Designing a minibinder for a bacterial ribonuclease HI family protein

Target sequence: MRVLKIYLDGASSGNPGEAGYGFLIKDEKDNILAGKSGYIGRTTCNVAEYTALILALQEARKFNPDLVEIYTDSQLIVEQISGRYKVNSRSLKALHQKALSLLSDFTSFTVKRIPRSQNKEADKLATSAIKGHRKKVKGEVRDDPHKRR

Starting binder: QVKLNEKEKEVYVKVVVLVQEGGKAEEVEEIIRELLALSKEVREEIVAKLENLVKNYGDDPFKGKRILKEIIRRVKAN

The predicted pose of the binder on its target:
Amino acid sequence: MRVLKIYLDGASSGNPGEAGYGFLIKDEKDNILAGKSGYIGRTTCNVAEYTALILALQEARKFNPDLVEIYTDSQLIVEQISGRYKVNSRSLKALHQKALSLLSDFTSFTVKRIPRSQNKEADKLATSAIKGHRKKVKGEVRDDPHKRR
Amino acid sequence: QVKLNEKEKEVYVKVVVLVQEGGKAEEVEEIIRELLALSKEVREEIVAKLENLVKNYGDDPFKGKRILKEIIRRVKAN
């Protein structure tokens, strides 16, 4: 029985704002098997969270696990993926259905909310992706210390 | 484990969305007919995934949980 542990986070600097995702995939012994992050663009925190989930599930499929344990600090993700809360947002409906379809590739899964303090690695990946994008955009203006007249 | 094709995954997703939206009786009867029309192997795989989803609900009662359990019970009884 192969078990993967997925830790994921999506971050946004506003609602909407600059957004990033991050995730880590670990085995039962907590060895890191995969980790990714990226800038999403301008969107909401909930869309960023679902984006992180979708991308993490797509990566996890590559390992052919029997059980996927999903850890997130998003109560909304936990309740909507478990089926307890319905999804009223048009923007989230398509993402939610995509996540459910990806989850159907696994024999079983669990989804659990964890405190942000226990999700620091994923949070850092997501926020660092935003910071990296900001430096790229603003660095071009500040990389020329020489004034011109 | 039986690998579901895209149409079969759509049936699984349809069940989950239906129960989350409150499950009108007519829609519940229709989805049970869809599940029973699948091959035995595919139907059993989808039921196993739905049973796993029920475990993720925990102990809290709510209408969608009851509807999903009823769908599972009726499909397994055939």

All structures here are computed, and each change in binding reflects a model's assessment of the interface rather than a measurement.

1. We begin with Val16Ile and Phe62Leu, which together are expected to reduce affinity. In the starting binder, Val16 in helix 1 rests against the target's Leu100, and Phe62, in a loop, lies against the target's Arg84. Both replacements stay hydrophobic but change shape. The model cannot place this candidate reliably, and neither replacement can be singled out.

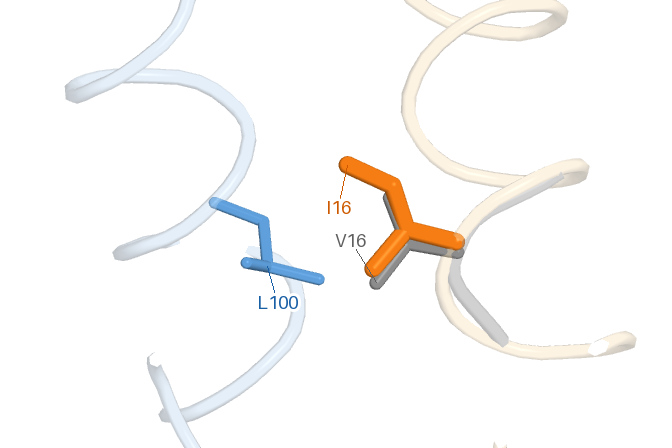
Val16Ile is overlaid on the earlier pose near Leu100, with the old side chain gray, the new one orange and the target blue. Dashes in these pictures mark polar contacts in a single prediction; the text counts only contacts that most of the models share.

2. With Gln20Arg, in helix 1, predicted affinity is essentially unchanged. Glutamine hydrogen-bonds to the target backbone at Gln80 and Tyr85. The longer arginine bonds to the backbone of Ile81 instead, while the binder shifts and its Lys49 and Asn52 each lose a backbone bond. The starting design remains the current lead.

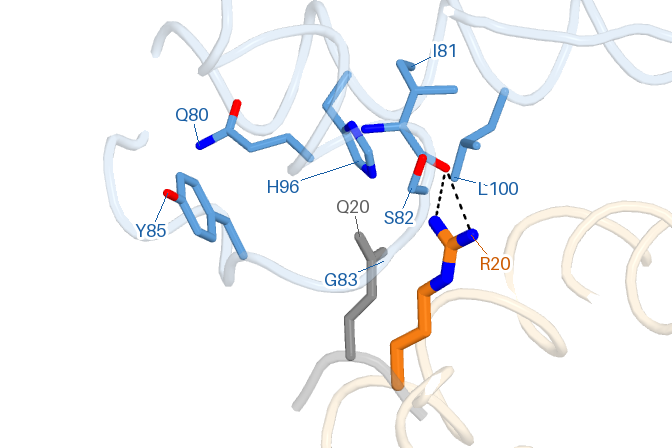
Gln20Arg is shown with target residues Gln80, Ile81, Gly83 and Tyr85.

3. For Val13Asn with Asn52Leu, the predicted effect is negative. Val13 in helix 1 nestles against the target's Gln97, Leu100 and Ser101, while Asn52 in helix 3 bonds to the target backbone at Phe109. The pair makes a packing residue polar and removes a hydrogen-bonding group. Either could matter, and no dependable pose emerges.

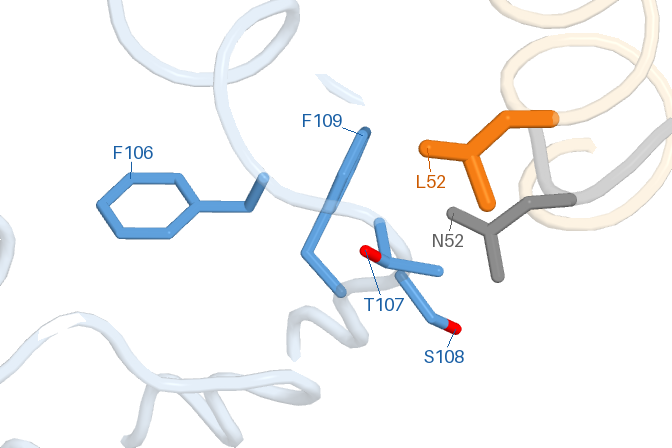
Asn52Leu is shown beside the target stretch from Phe106 to Phe109.

4. Combining Asn52Gln and Asn56Ala is computed to be unfavorable. These helix 3 asparagines bond to a target strand, both at the backbone of Phe109 and Asn56 also at Val111. Glutamine lengthens one side chain, and alanine strips the amide from the other. The pairing may be disturbed, although the modelled placement is too uncertain to tell.

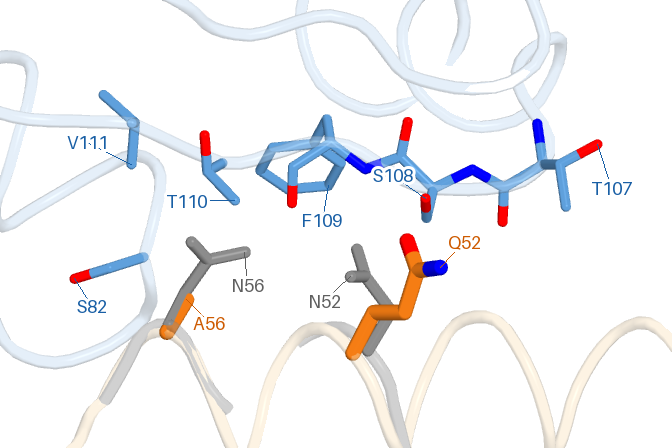
Asn52Gln and Asn56Ala are overlaid on the earlier pose along target residues Thr107 to Val111.

5. Predicted affinity decreases with Asn52Leu and Phe62Glu. Leucine cannot make the binder's side-chain bond to the target's Phe109, and glutamate replaces the ring lying against the target's Arg84. The complex is again poorly defined, and we cannot separate the two effects.

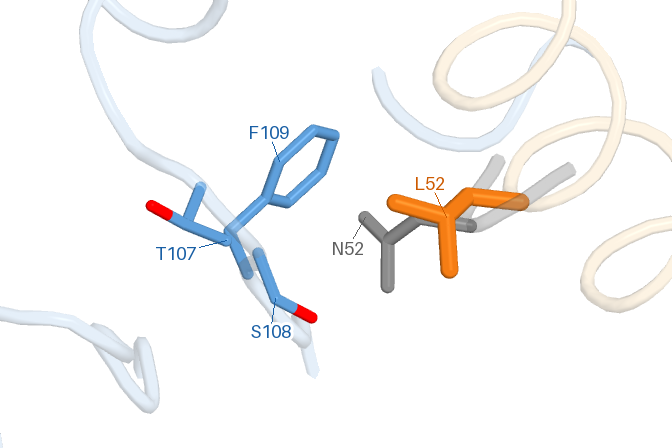
Asn52Leu is shown with target residues Thr107, Ser108 and Phe109.

6. Lys49Gly is expected to reduce affinity. This helix 3 lysine bonds to the target backbone at Ser104 and Phe106. Glycine has no side chain and also tends to destabilize helices, so either loss may explain why the model finds no convincing arrangement.

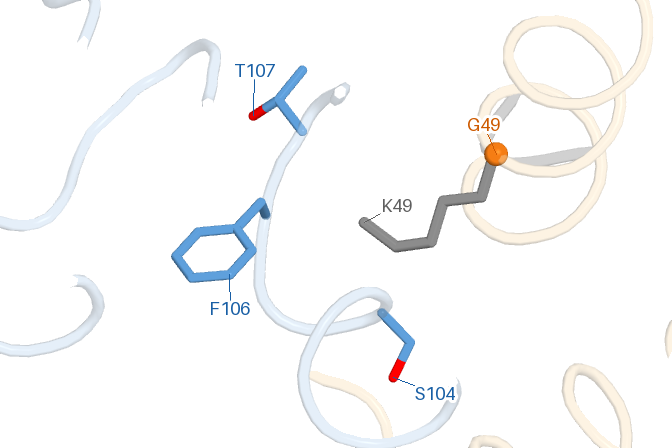
Lys49Gly is overlaid on the earlier pose near target residues Ser104, Phe106 and Thr107.

7. With Leu53Arg, predicted affinity increases sharply. Leucine in helix 3 simply leans on the target's Ser82, whereas arginine hydrogen-bonds to the backbone of Ile81 and Ser82. Carbonyls at the end of a helix make good partners for a positive hydrogen-bond donor, which probably explains the gain. The binder's Gln20 and Tyr57 add bonds to the target's His96 and Ser82, respectively, though its Gln1 and Asn52 each lose one. This candidate becomes the current lead.

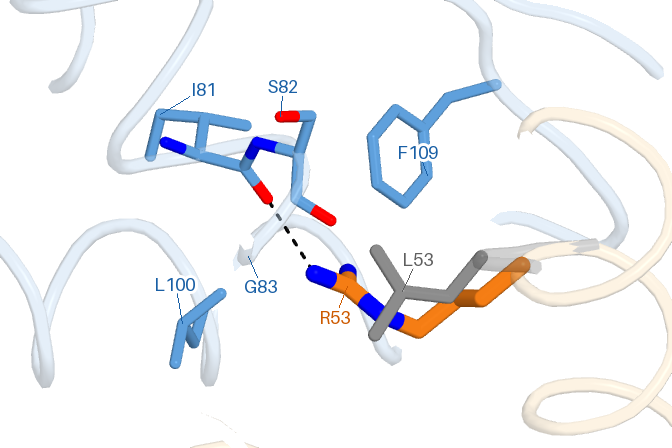
Leu53Arg is shown with target residues Ile81, Ser82 and Phe109.

8. The predicted effect of Glu21Tyr with Phe62Tyr is negative. Glu21 in helix 1 only grazes the target, while tyrosine there packs against Lys86, Val87 and Lys93 and bonds to the Val87 backbone. However, the binder's Tyr62 only brushes the target's Arg84, and its Gln20 lets go of His96. New contacts do not guarantee a better candidate.

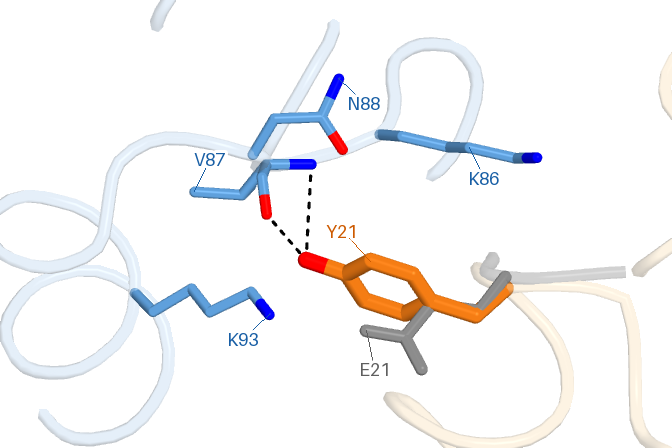
Glu21Tyr is shown with target residues Lys86, Val87 and Lys93.

9. Asp60Leu is computed to be strongly unfavorable. This loop aspartate forms a salt bridge with the target's Arg84, and leucine keeps no lasting contact. The binder shifts, and its Gln20 and Lys49 lose contacts too, suggesting that the aspartate helps position the current lead.

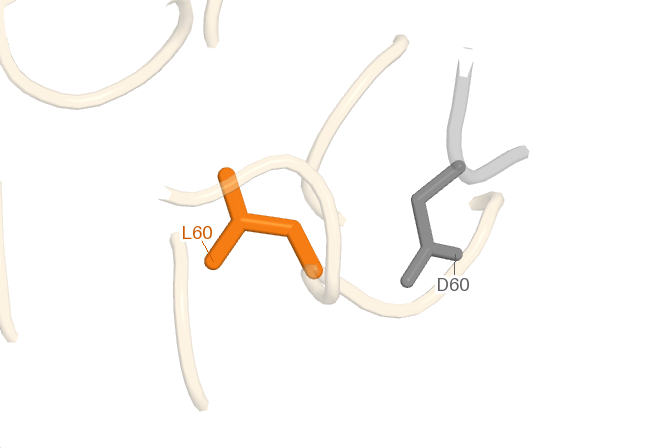
Asp60Leu is shown with the earlier binder overlaid on the new pose and no target residue close enough to draw.

10. Predicted affinity decreases with Asp60Asn. Asparagine keeps the size of aspartate without its charge, and the salt bridge to the target's Arg84 disappears, as does the binder's Tyr57 bond to Ser82. The charge itself seems useful here.

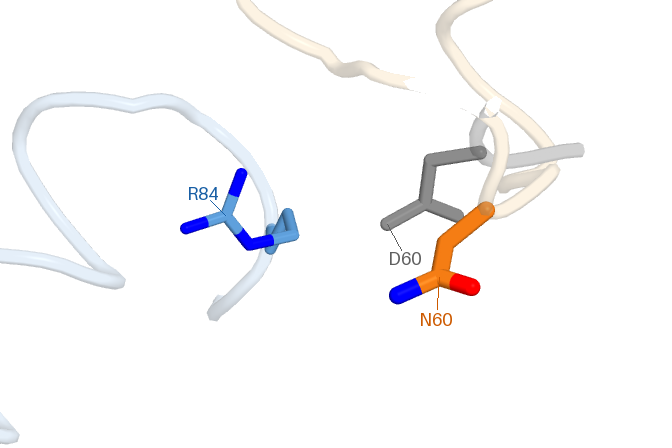
Asp60Asn is shown near the target's Arg84.

11. Gln20His is expected to reduce affinity substantially. In the current lead, Gln20 bonds to the target's His96 and to the backbone at Gln80 and Tyr85. A rigid ring probably cannot reach these partners as a flexible amide does, although the model offers no trustworthy pose to check.

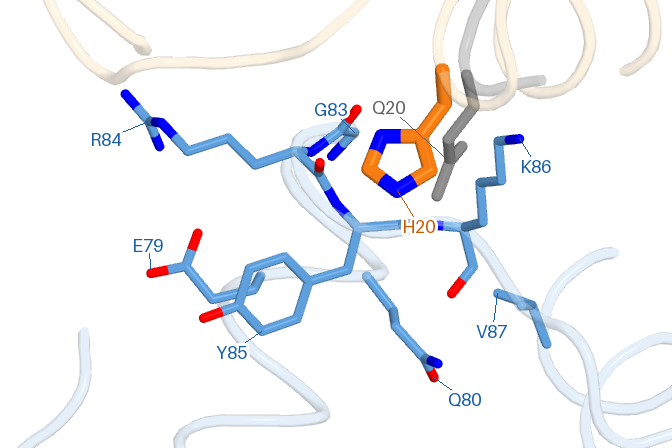
Gln20His is overlaid on the earlier pose near target residues Gln80, Gly83 and Tyr85.

12. For Glu21Asp with Lys49Glu, the predicted effect is strongly negative. The first shortens a side chain that hardly meets the target's Lys86 and Lys93. The second puts an acid where lysine donates bonds to the target backbone at Ser104 and Phe106. That looks like a poor match, but the placement is unresolved and either replacement could be responsible.

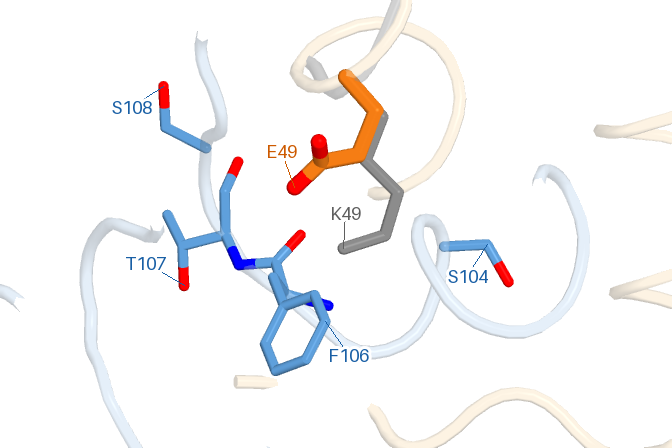
Lys49Glu is overlaid on the earlier pose near target residues Ser104 and Phe106.

13. With Asp60Tyr, predicted affinity decreases markedly. The ring packs against the target's Arg84 but cannot form the salt bridge, and the binder's Tyr57 trades its bond to Ser82 for contact with Gly83. Like leucine and asparagine, tyrosine appears to be a poor substitute for the negative charge.

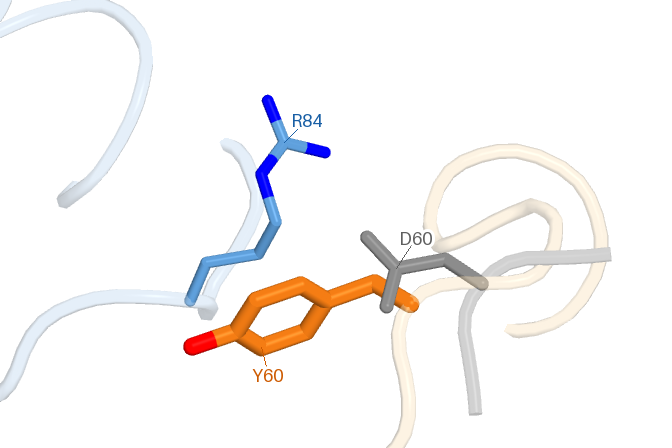
Asp60Tyr is shown beside the target's Arg84.

14. Asn56Gln with Tyr57Leu is computed to be highly unfavorable. Asn56 bonds to the target backbone at Phe109, and the adjoining loop residue Tyr57 both touches and bonds to the target's Ser82. Lengthening the amide or losing the phenol could upset this fit, but the model settles on no clear binding mode.

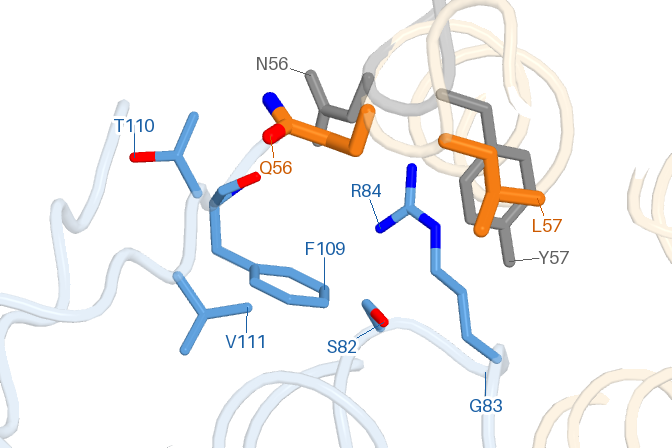
Asn56Gln and Tyr57Leu are overlaid on the earlier pose near target residues Ser82, Arg84 and Phe109.

15. Glu21Asp alone is expected to reduce affinity greatly. The binder adopts a different pose, with aspartate skimming the target's Arg84 instead of Lys86 and Lys93. Such faint contacts do not explain the loss. Since this replacement suffices on its own, candidate 12 tells us little about Lys49Glu.

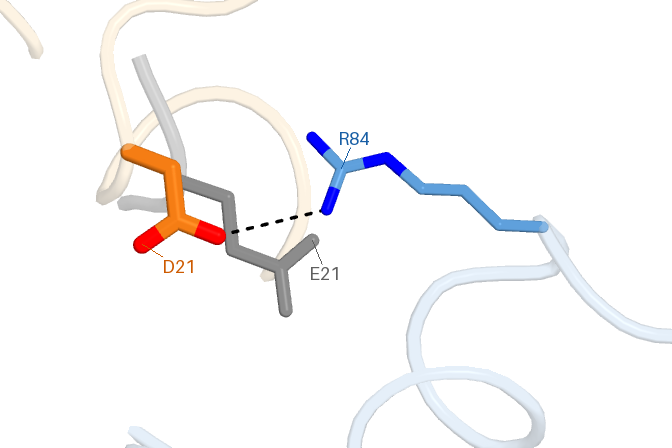
Glu21Asp is shown near the target's Arg84, with the earlier binder overlaid on the new pose.

16. The predicted effect of Leu4Asp is negative. Leucine, in the binder's opening loop, scarcely reaches the target's Ser104, and aspartate makes no stable contact. The binder's Asn56 gains a bond to Ser108, but its Lys49 and Arg53 each lose a backbone bond, so the cost may be indirect.

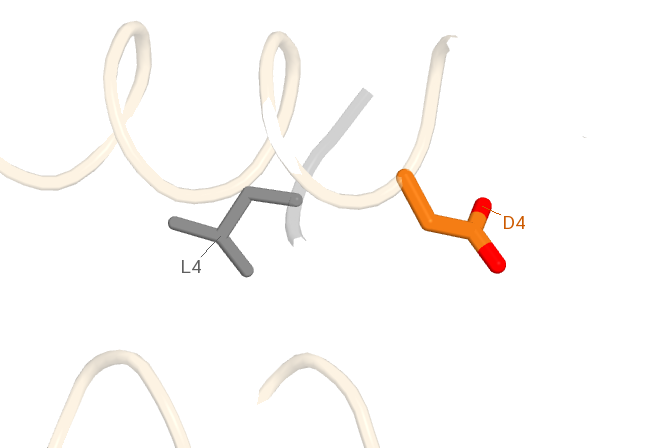
Leu4Asp is shown with the earlier binder overlaid on the new pose and no target residue in drawing range.

17. Phe62Asp is expected to enhance affinity. Aspartate only brushes the target's Arg84, where phenylalanine packed, and the binder loses both its Asp60 salt bridge and its Tyr57 contacts with Ser82. In exchange, its Val17 meets the target's Gln97, its Arg53 packs against Phe109, and its Asn52 regains a bond to the Phe109 backbone. The benefit may come from this resettling or from general attraction to Arg84. This candidate is now the current lead.

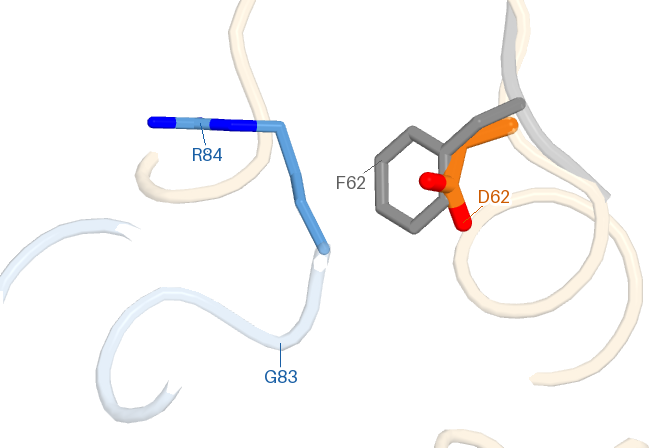
Phe62Asp is shown with target residues Gly83 and Arg84.

18. With Leu50Phe and Tyr57Trp, predicted affinity increases. Position 50 in helix 3 makes no persistent target contact before or after. Tryptophan keeps the tyrosine's contact with the target's Gly83 and its main-chain bond to Arg84, and its larger ring also packs against Arg84. The binder's Asn52 moves its bond from Phe109 to Thr107, while its Asn56 loses some contacts. The added packing is a plausible cause, but the replacements are not tested separately. Both are kept.

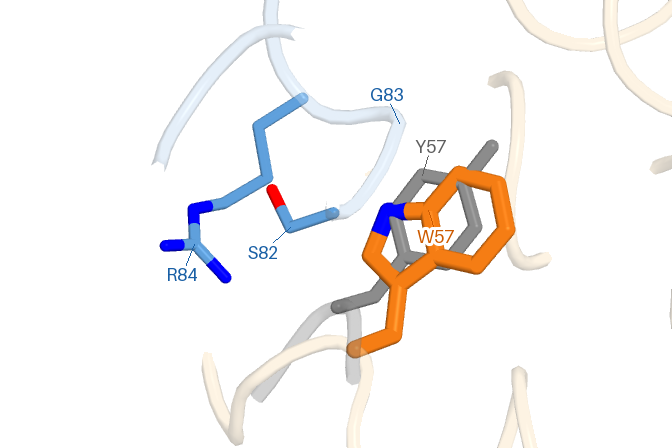
Tyr57Trp is shown with target residues Ser82, Gly83 and Arg84.

The best design carries Leu50Phe, Leu53Arg, Tyr57Trp and Phe62Asp. Its interface is modelled with confidence, and its predicted affinity is far above that of the starting binder.

Final binder: QVKLNEKEKEVYVKVVVLVQEGGKAEEVEEIIRELLALSKEVREEIVAKFENRVKNWGDDPDKGKRILKEIIRRVKAN

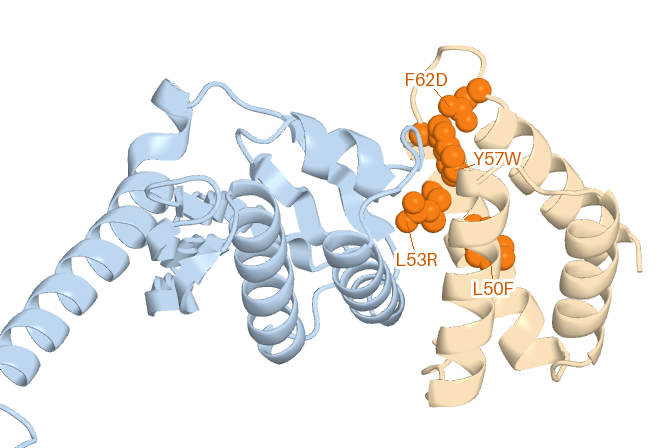
The final complex is shown with the target pale blue, the binder pale orange and the changed side chains as orange spheres.

So what does this target want? Above all, the predictions favor binder side chains that donate hydrogen bonds to its exposed backbone: Arg53 to Ile81 and Ser82, Gln20 to Gln80 and Tyr85, and Lys49 to Ser104 and Phe106. The binder's Asn52 and Asn56 do the same at Thr107 and Phe109, though neither is changed alone.

Along helix 1, the modelled interface relies on nonpolar packing by Tyr12, Val13, Val16 and Val17 against the target helix from Gln97 to Ser104, while the binder's Lys9 pairs with the target's Asp105. Near the target's Arg84, the predictions favor aspartate at binder position 62 and, together with Phe50, tryptophan at 57. They also favor keeping Asp60, although its replacements all precede Phe62Asp and its salt bridge is absent from the final model.

The predictions argue against glycine at binder position 49, histidine at 20, neutral residues at 60, and aspartate at 4 or 21, even though those last two positions hardly touch the target.